# A nanobody interface on the chaperone TorD

The target is the cytoplasmic chaperone TorD from Psychrobacter, in a sequence that may cover only one of its domains. The binder is a nanobody of 120 residues. Both chains are numbered sequentially from the first residue shown, so binder positions do not follow an antibody numbering scheme. None of the structures or binding effects described here was measured; all of them were computed.

Target sequence: MREIDKLLSPLEALQKAVETAGGQTELAKSIDPNQEKLKQQNIWNWLNRDKKTSAKWVVKVSQATGVSCHELRPDIFPEPANDPSNQQDLA

Starting design: QVQLQESGGGLVQPGGSLRLSCAASGSDFTVLRMGWYRQAPGKQREQVATILLNGYANYADSVKGRFTISRDNAKNTVYLQMNSLKPEDTAVYYCNAYYRDALGRFPDSWGQGTQVTVSS

Predicted complex (target, then binder):
Amino acid sequence: MREIDKLLSPLEALQKAVETAGGQTELAKSIDPNQEKLKQQNIWNWLNRDKKTSAKWVVKVSQATGVSCHELRPDIFPEPANDPSNQQDLA
Amino acid sequence: QVQLQESGGGLVQPGGSLRLSCAASGSDFTVLRMGWYRQAPGKQREQVATILLNGYANYADSVKGRFTISRDNAKNTVYLQMNSLKPEDTAVYYCNAYYRDALGRFPDSWGQGTQVTVSS
């Protein structure tokens, strides 16, 4: 009998990315240090309004935090094996 | 479970330098954030510096400009370069790794600690 691995929902994946960065402000600064294009309020809207990471920013969120693009936005990155953030050698 | 091995602590005079290293090992893991924390006798453990996968670093105010955190993703190793050391930097320094395990969980691991003593 096989246990079915449970994938994070897009919202859960975003929450883990925020936790990894140390908060909403820290996530925004990790991607856009001057916060000219990405601010804490944008992250808040993703969490509370959209319930998912913005398509514009998903790759940079993944690069900063290591949460995969597939988990953050499976509608955009539907194949985990081809996700550039989900390589077997990725540390 | 990820194991962390710190090295590089020791005794140094004020104004001196030390470089701490912490290597993460294990199977089927991805390190998301690494960092250094310290605890002096009679004080609470405090964050010193953290570094994300993309290299974004965050520092405690007390060490900004003197300490530099860096990571080598190929070696799963984090470094803390400590310059202009002061007696108040004396503490046990602990490495921390926040990681993704094979079951999709987000645990963290702590090293055993390495003593840094800055003796006047």

The starting design sits on a surface formed mostly by target helices, with loop residues at its edges, and all three of its binding loops take part. In CDR1, Leu32 rests on the target's Thr20 and Gly66, while the side chain of Arg33 hydrogen-bonds to the backbone of Glu19 and Thr20. In CDR2, Leu52 covers Thr20 and Ala21, Leu53 pairs backbone to backbone with Ala64, Asn54 hydrogen-bonds through its side chain to the backbone of Ser30, and Tyr56 lies against Lys29 and Ser30. In CDR3, Tyr98 hydrogen-bonds to Glu19 and packs on Thr20, Arg100 forms a salt bridge with Glu71, and Phe106 fills the space beside Leu8 and Lys16.

The interface therefore mixes nonpolar contacts with a few polar and charged ones. Each design below carries one or two replacements and is compared with the baseline, meaning the best design so far.

## 1. D28G/T30I

Both replacements fall in CDR1 of the starting design, which serves as the first baseline. Asp28 becomes glycine, losing its charge and its side chain, and Thr30 becomes isoleucine, which is larger and fully nonpolar. Neither original residue has a steady contact with the target.

The pair is predicted to strengthen binding, so both replacements are carried forward into a new baseline. Gly28 still touches nothing on the target, and Ile30 only grazes the target's Pro84, Ser85 and Asn86. Contacts this light do not account for the gain, and because the two changes arrive together, neither can be credited alone.

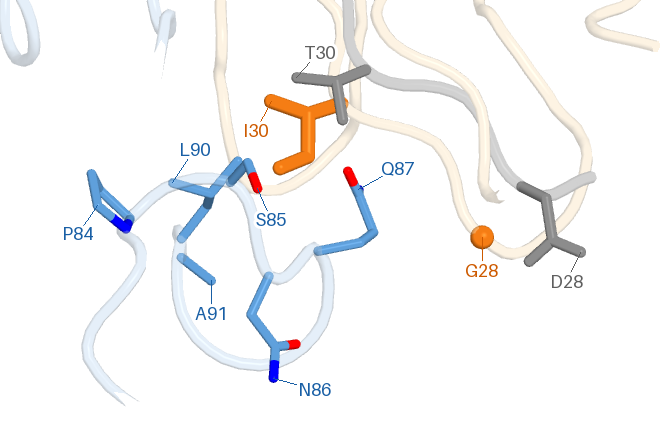
Close-up of D28G/T30I, with the old side chains in gray, the new ones in orange and the target's Pro84, Ser85, Asn86, Gln87, Leu90 and Ala91 in blue. Throughout, dashed lines are the polar contacts of just the one model drawn; the text goes by what most predictions agree on, which may be fewer bonds.

## 2. N58D

Asn58 lies in CDR2, where it hydrogen-bonds to the target's Glu26. The replacement with aspartate keeps the size of the side chain but gives it a negative charge.

This design is predicted to be neutral, and the baseline stays as it is. Asp58 has no steady contact with the target, as might be expected when one acid faces another. Leu32 also loses its contact with Thr65, and Leu52 its contact with Thr20. That the prediction hardly moves suggests that the hydrogen bond to Glu26 contributes little.

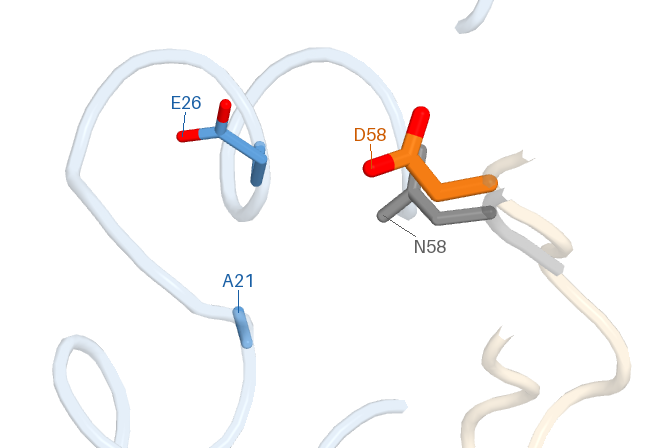
Close-up of N58D, with the target's Ala21 and Glu26 drawn.

## 3. Y56T/G104Q

Tyr56, in CDR2, hydrogen-bonds to the target's Glu26 and packs against Lys29 and Ser30. Threonine puts a much smaller side chain there. In the same design, Gly104 of CDR3, which has no steady contact, becomes glutamine.

Together the replacements are predicted to weaken binding, and the baseline is kept. Thr56 reaches only Ser30, while Gln104 lightly brushes Asn86. The whole pose shifts as well: Leu32 gives up Thr65 and Gly66, and Leu52 gives up Thr20. The loss of the tyrosine's broad aromatic surface is a likely contributor, but this design cannot separate it from the change at position 104.

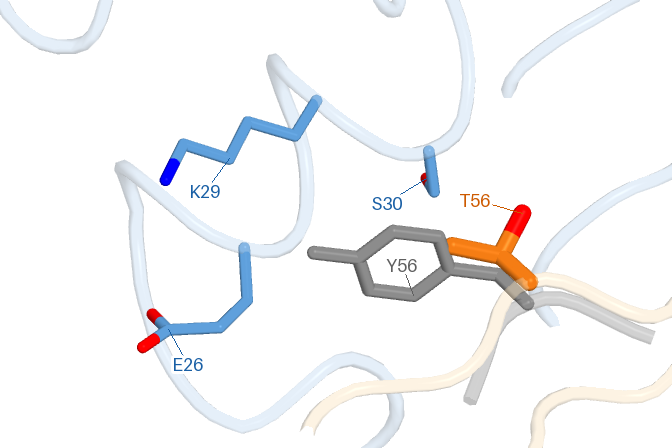
Close-up of Y56T, with the target's Glu26, Lys29 and Ser30 drawn.

## 4. P107L

Pro107 sits late in CDR3, directly after Phe106, and has no steady contact with the target. Leucine replaces its rigid ring with a flexible nonpolar side chain.

The replacement is predicted to boost binding, and it joins Gly28 and Ile30 in the new baseline. Leu107 does not touch the target either, and the only recorded difference is a loss, that of Leu32's contact with Thr65. The contacts therefore leave the improvement unexplained. An effect on the shape of the loop is possible, but nothing here demonstrates it.

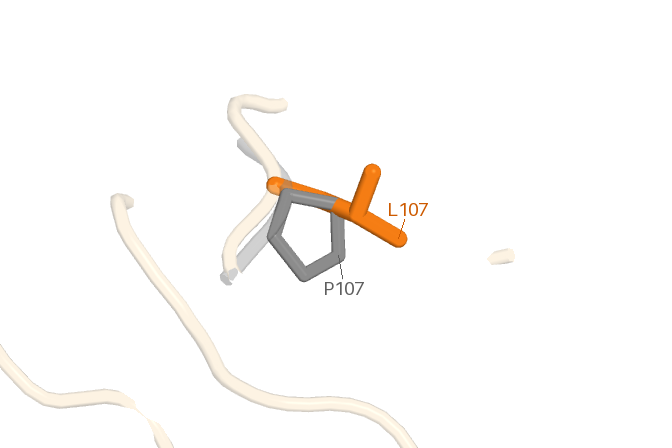
Close-up of P107L, where no target residue is close enough to be drawn.

## 5. L103Y

Leu103 lies near the middle of CDR3 and makes only slight contact with the target's Ile4. Tyrosine offers a larger, aromatic side chain with a polar hydroxyl group.

The effect is predicted to be neutral, so the baseline does not change. Tyr103 has no steady contact with the target, and even the light touch on Ile4 disappears. Since so little contact existed to begin with, its loss would be expected to matter little.

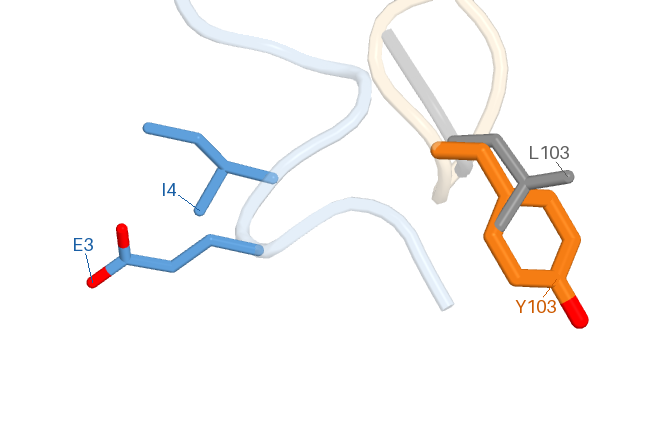
Close-up of L103Y, with the target's Glu3 and Ile4 drawn.

## 6. L53T

Leu53 is a central CDR2 residue. Its backbone hydrogen-bonds with the backbone of the target's Ala64, and its side chain packs on Leu90. Threonine is smaller and partly polar.

This replacement is predicted to weaken binding by a large margin, and the baseline stands. Both original contacts vanish. In their place, the threonine side chain hydrogen-bonds to the backbone of Gln63, which evidently does not compensate in the prediction. The likely reason is the loss of nonpolar bulk at a position that faces the nonpolar side chain of Leu90.

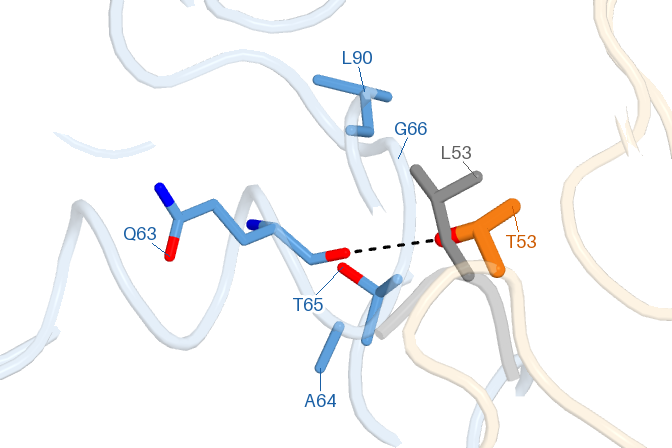
Close-up of L53T, with the target's Gln63, Ala64, Thr65, Gly66 and Leu90 drawn.

## 7. R105K

Arg105, in CDR3, has no steady contact with the target. Lysine preserves the positive charge on a different side chain.

Predicted binding is essentially unchanged, and the baseline remains in place. Lys105 also finds no steady partner. A replacement that conserves charge at a position without contacts gives little reason to expect a difference.

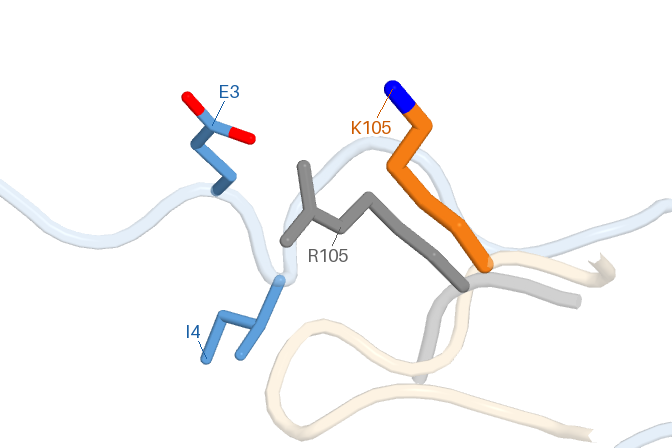
Close-up of R105K, with the target's Glu3 and Ile4 drawn.

## 8. L52F/Y56F

Two CDR2 residues change here. Leu52 packs on the target's Thr20 and Ala21, and Tyr56 on Lys29 and Ser30. Both become phenylalanine, which adds a ring at position 52 and removes only the hydroxyl group at position 56.

The pair is predicted to be strongly deleterious, and neither replacement is kept. Phe52 now packs on Ala21 and Ser30, while Phe56 keeps Lys29 and Ser30 and adds Pro33. Even so, the pose shifts, with Leu32 losing Gly66 and Phe106 losing Leu8. The bulkier ring at position 52 may be hard to accommodate, but the two changes are not tested apart.

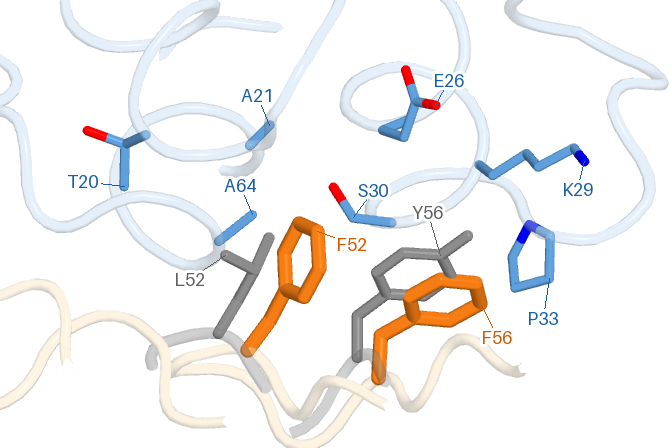
Close-up of L52F/Y56F, with the target's Thr20, Ala21, Glu26, Lys29, Ser30, Pro33 and Ala64 drawn.

## 9. N58S

Position 58 is replaced again, this time with serine, a smaller side chain that is still polar and uncharged. In the current baseline, Asn58 does no more than brush the target's Glu26.

The replacement is predicted to be neutral and is not carried forward. Ser58 grazes Glu26 just as lightly as asparagine does. With aspartate also neutral here, the position appears tolerant, probably because its side chain contributes little to the interface.

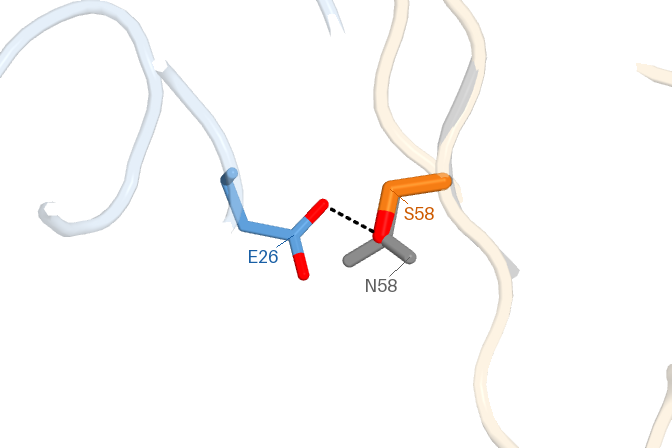
Close-up of N58S, with the target's Glu26 drawn.

## 10. Y56E

Tyr56 packs on the target's Lys29 and Ser30. Glutamate exchanges its aromatic ring for a flexible, negatively charged side chain.

This design is predicted to diminish binding, and the baseline keeps its tyrosine. Glu56 holds on to Ser30 but loses Lys29, even though the opposite charges might be expected to attract. As the only replacement in the design, it isolates position 56, and the missing aromatic surface is the simplest explanation for the loss.

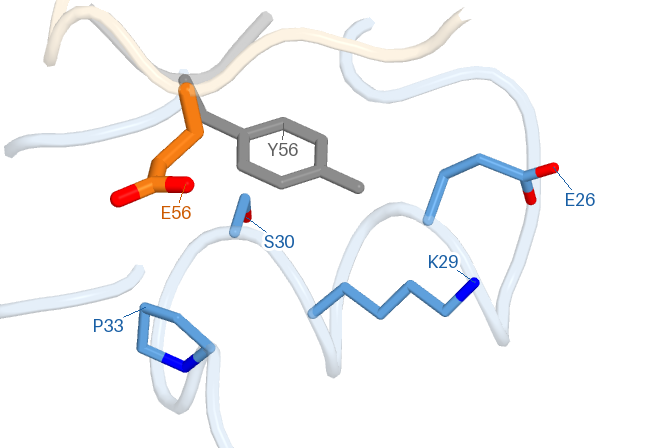
Close-up of Y56E, with the target's Glu26, Lys29, Ser30 and Pro33 drawn.

## 11. R105Y

Arg105, which has no steady contact in the baseline, is now replaced with tyrosine. The positive charge gives way to an aromatic ring.

Binding is predicted to stay about the same, and the baseline is retained. Tyr105 does gain a contact, packing on the target's Lys6, but this brings no predicted benefit. One added contact at the margin of the interface seems to count for little.

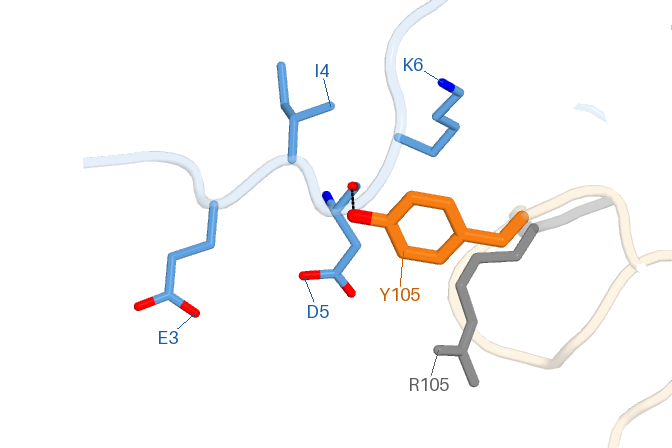
Close-up of R105Y, with the target's Glu3, Ile4, Asp5 and Lys6 drawn.

## 12. N54I/R100G

Asn54, in CDR2, hydrogen-bonds through its side chain to the backbone of the target's Ser30 and packs on Ala64. Arg100, in CDR3, forms a salt bridge with Glu71. Isoleucine replaces the first and glycine the second.

The combination is predicted to weaken binding severely, and the baseline is unchanged. The model does not settle on a trustworthy arrangement, so no new contacts can be described. Isoleucine's side chain cannot hydrogen-bond, and glycine has no charge to offer Glu71, so both losses could plausibly contribute. Their shares remain unknown.

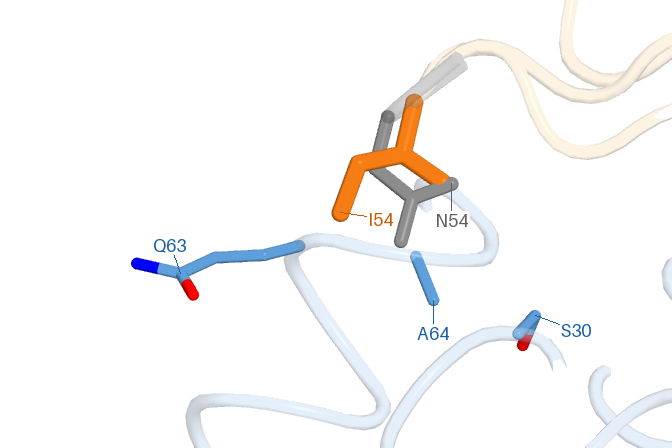
Close-up of N54I, with the target's Ser30, Gln63 and Ala64 drawn.

## 13. Y98F

Tyr98, in CDR3, hydrogen-bonds to the target's Glu19 and packs on Glu19 and Thr20. Phenylalanine keeps the ring and removes the hydroxyl group.

The replacement is predicted to be neutral, leaving the baseline as it was. Phe98 still packs on Glu19 and Thr20, but the hydrogen bond is gone. This suggests that the aromatic packing matters more than the polar contact, at least in the computed model.

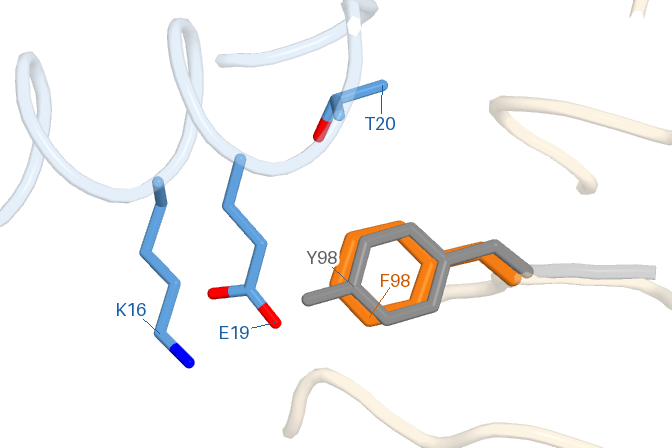
Close-up of Y98F, with the target's Lys16, Glu19 and Thr20 drawn.

## 14. Y56Q/F106D

Tyr56 packs on the target's Lys29 and Ser30, and Phe106 of CDR3 packs on Leu8, Lys16 and Val67. Glutamine replaces the tyrosine, and aspartate replaces the phenylalanine.

A large loss of binding is predicted, and neither replacement is adopted. The modelled complex is too uncertain for any new contacts to be read from it. A charged aspartate is poorly suited to a site beside nonpolar Leu8 and Val67, which may explain part of the effect, although the change at position 56 is mixed in with it.

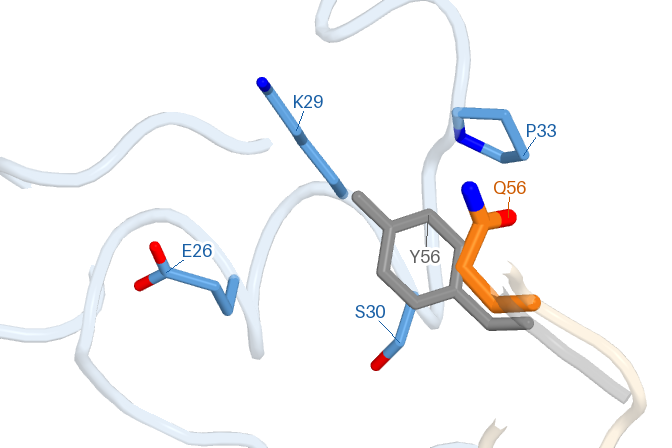
Close-up of Y56Q, with the target's Glu26, Lys29, Ser30 and Pro33 drawn.

## 15. G28D/I30T

This design restores the starting residues at two CDR1 positions while keeping Leu107. In the baseline, Gly28 touches nothing, and Ile30 packs on the target's Gln87 and Leu90.

The reversal is predicted to be neutral, so the baseline keeps Gly28 and Ile30. Neither Asp28 nor Thr30 has a steady contact, which means that the packing of Ile30 is lost without a clear penalty. The benefit first seen with these two replacements is thus not confirmed in the presence of Leu107, and the contacts do not say why.

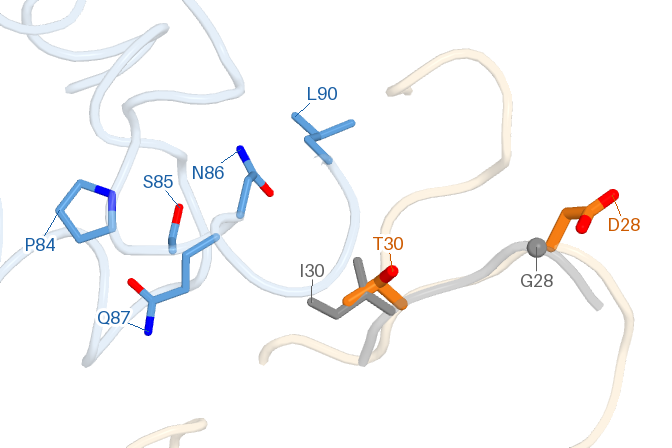
Close-up of G28D/I30T, with the target's Pro84, Ser85, Asn86, Gln87 and Leu90 drawn.

## 16. L103F

Leu103, which lightly touches the target's Ile4, is replaced with phenylalanine. The side chain remains nonpolar but becomes larger and aromatic.

No real change in binding is predicted, and the baseline holds. Phe103 trades one faint contact for another, now grazing Lys6. Like tyrosine before it, phenylalanine gains no firm hold here, which fits a position at the edge of the interface.

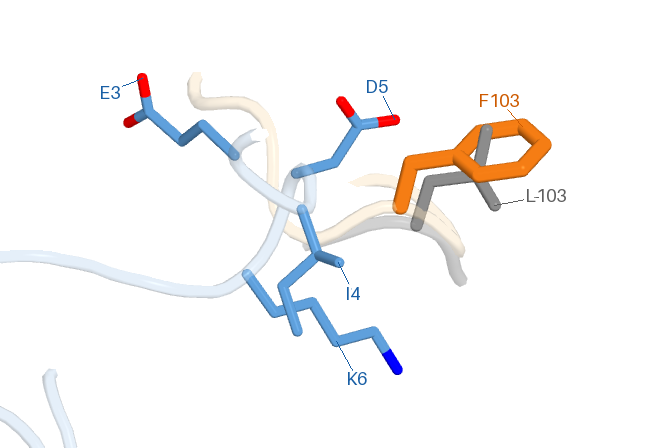
Close-up of L103F, with the target's Glu3, Ile4, Asp5 and Lys6 drawn.

## 17. L53I

Leu53 pairs backbone to backbone with the target's Ala64 and packs on Leu90. Isoleucine has the same number of carbons and is equally nonpolar, but it branches closer to the backbone.

The replacement is predicted to be neutral, and the baseline is not altered. Ile53 packs on Thr65, and the contacts with Ala64 and Leu90 are no longer seen. Compared with the large loss predicted for threonine, this suggests that nonpolar bulk at position 53 matters more than those particular contacts.

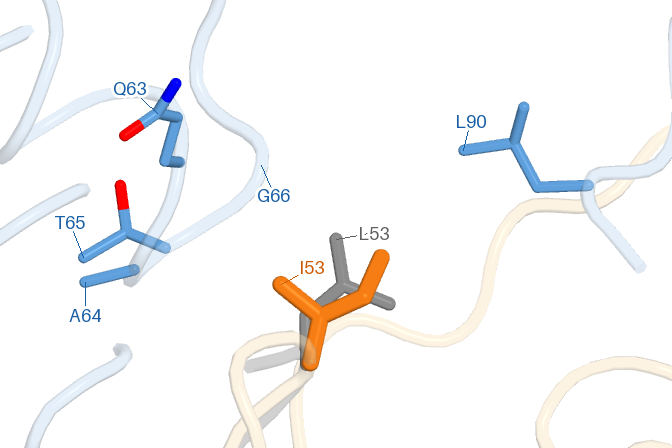
Close-up of L53I, with the target's Gln63, Ala64, Thr65, Gly66 and Leu90 drawn.

## The best design

The overall best design is the starting sequence with D28G, T30I and P107L. It is predicted to bind far more strongly than the starting design, and its modelled interface is confident.

Final design: QVQLQESGGGLVQPGGSLRLSCAASGSGFIVLRMGWYRQAPGKQREQVATILLNGYANYADSVKGRFTISRDNAKNTVYLQMNSLKPEDTAVYYCNAYYRDALGRFLDSWGQGTQVTVSS

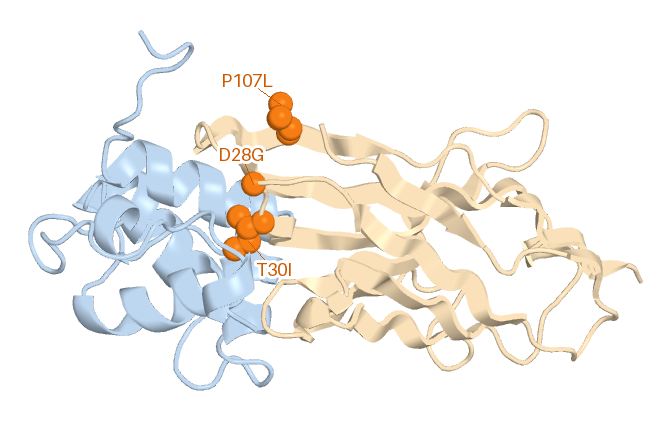
The whole final complex, with the target in pale blue, the binder in pale orange and the side chains that differ from the start as orange spheres.

## What this target wants from a binder

The predictions favor a nonpolar and aromatic core framed by a few polar anchors. At position 53, they favor a bulky aliphatic side chain: leucine and isoleucine are about equal, while threonine is much worse. At position 56, they favor tyrosine over the target's Lys29 and Ser30. Glutamate alone weakens predicted binding, and threonine, phenylalanine and glutamine each appear in designs that lose, though always beside a second change. At position 98, an aromatic ring against Glu19 and Thr20 appears sufficient, with or without the hydroxyl group.

Other positions call for caution. Keeping Phe106 near Leu8 and Val67, Leu52 on Thr20 and Ala21, Asn54 at the backbone of Ser30, and Arg100 opposite Glu71 is the safer course, since each was replaced only in a pair with a large predicted loss. Leu32 and Arg33 make consistent contacts but were never replaced, so their importance is inferred from the model alone.

Positions 58, 103 and 105 tolerate every replacement tried, which makes them reasonable places to adjust other properties. Leucine at position 107 is favored without touching the target, a reminder that contacts do not explain every predicted gain. Glycine at 28 and isoleucine at 30 help in the starting design but make no clear difference once Leu107 is present. Above all, the predictions advise against shrinking the nonpolar side chain at position 53 or giving up the aromatic ring at position 56.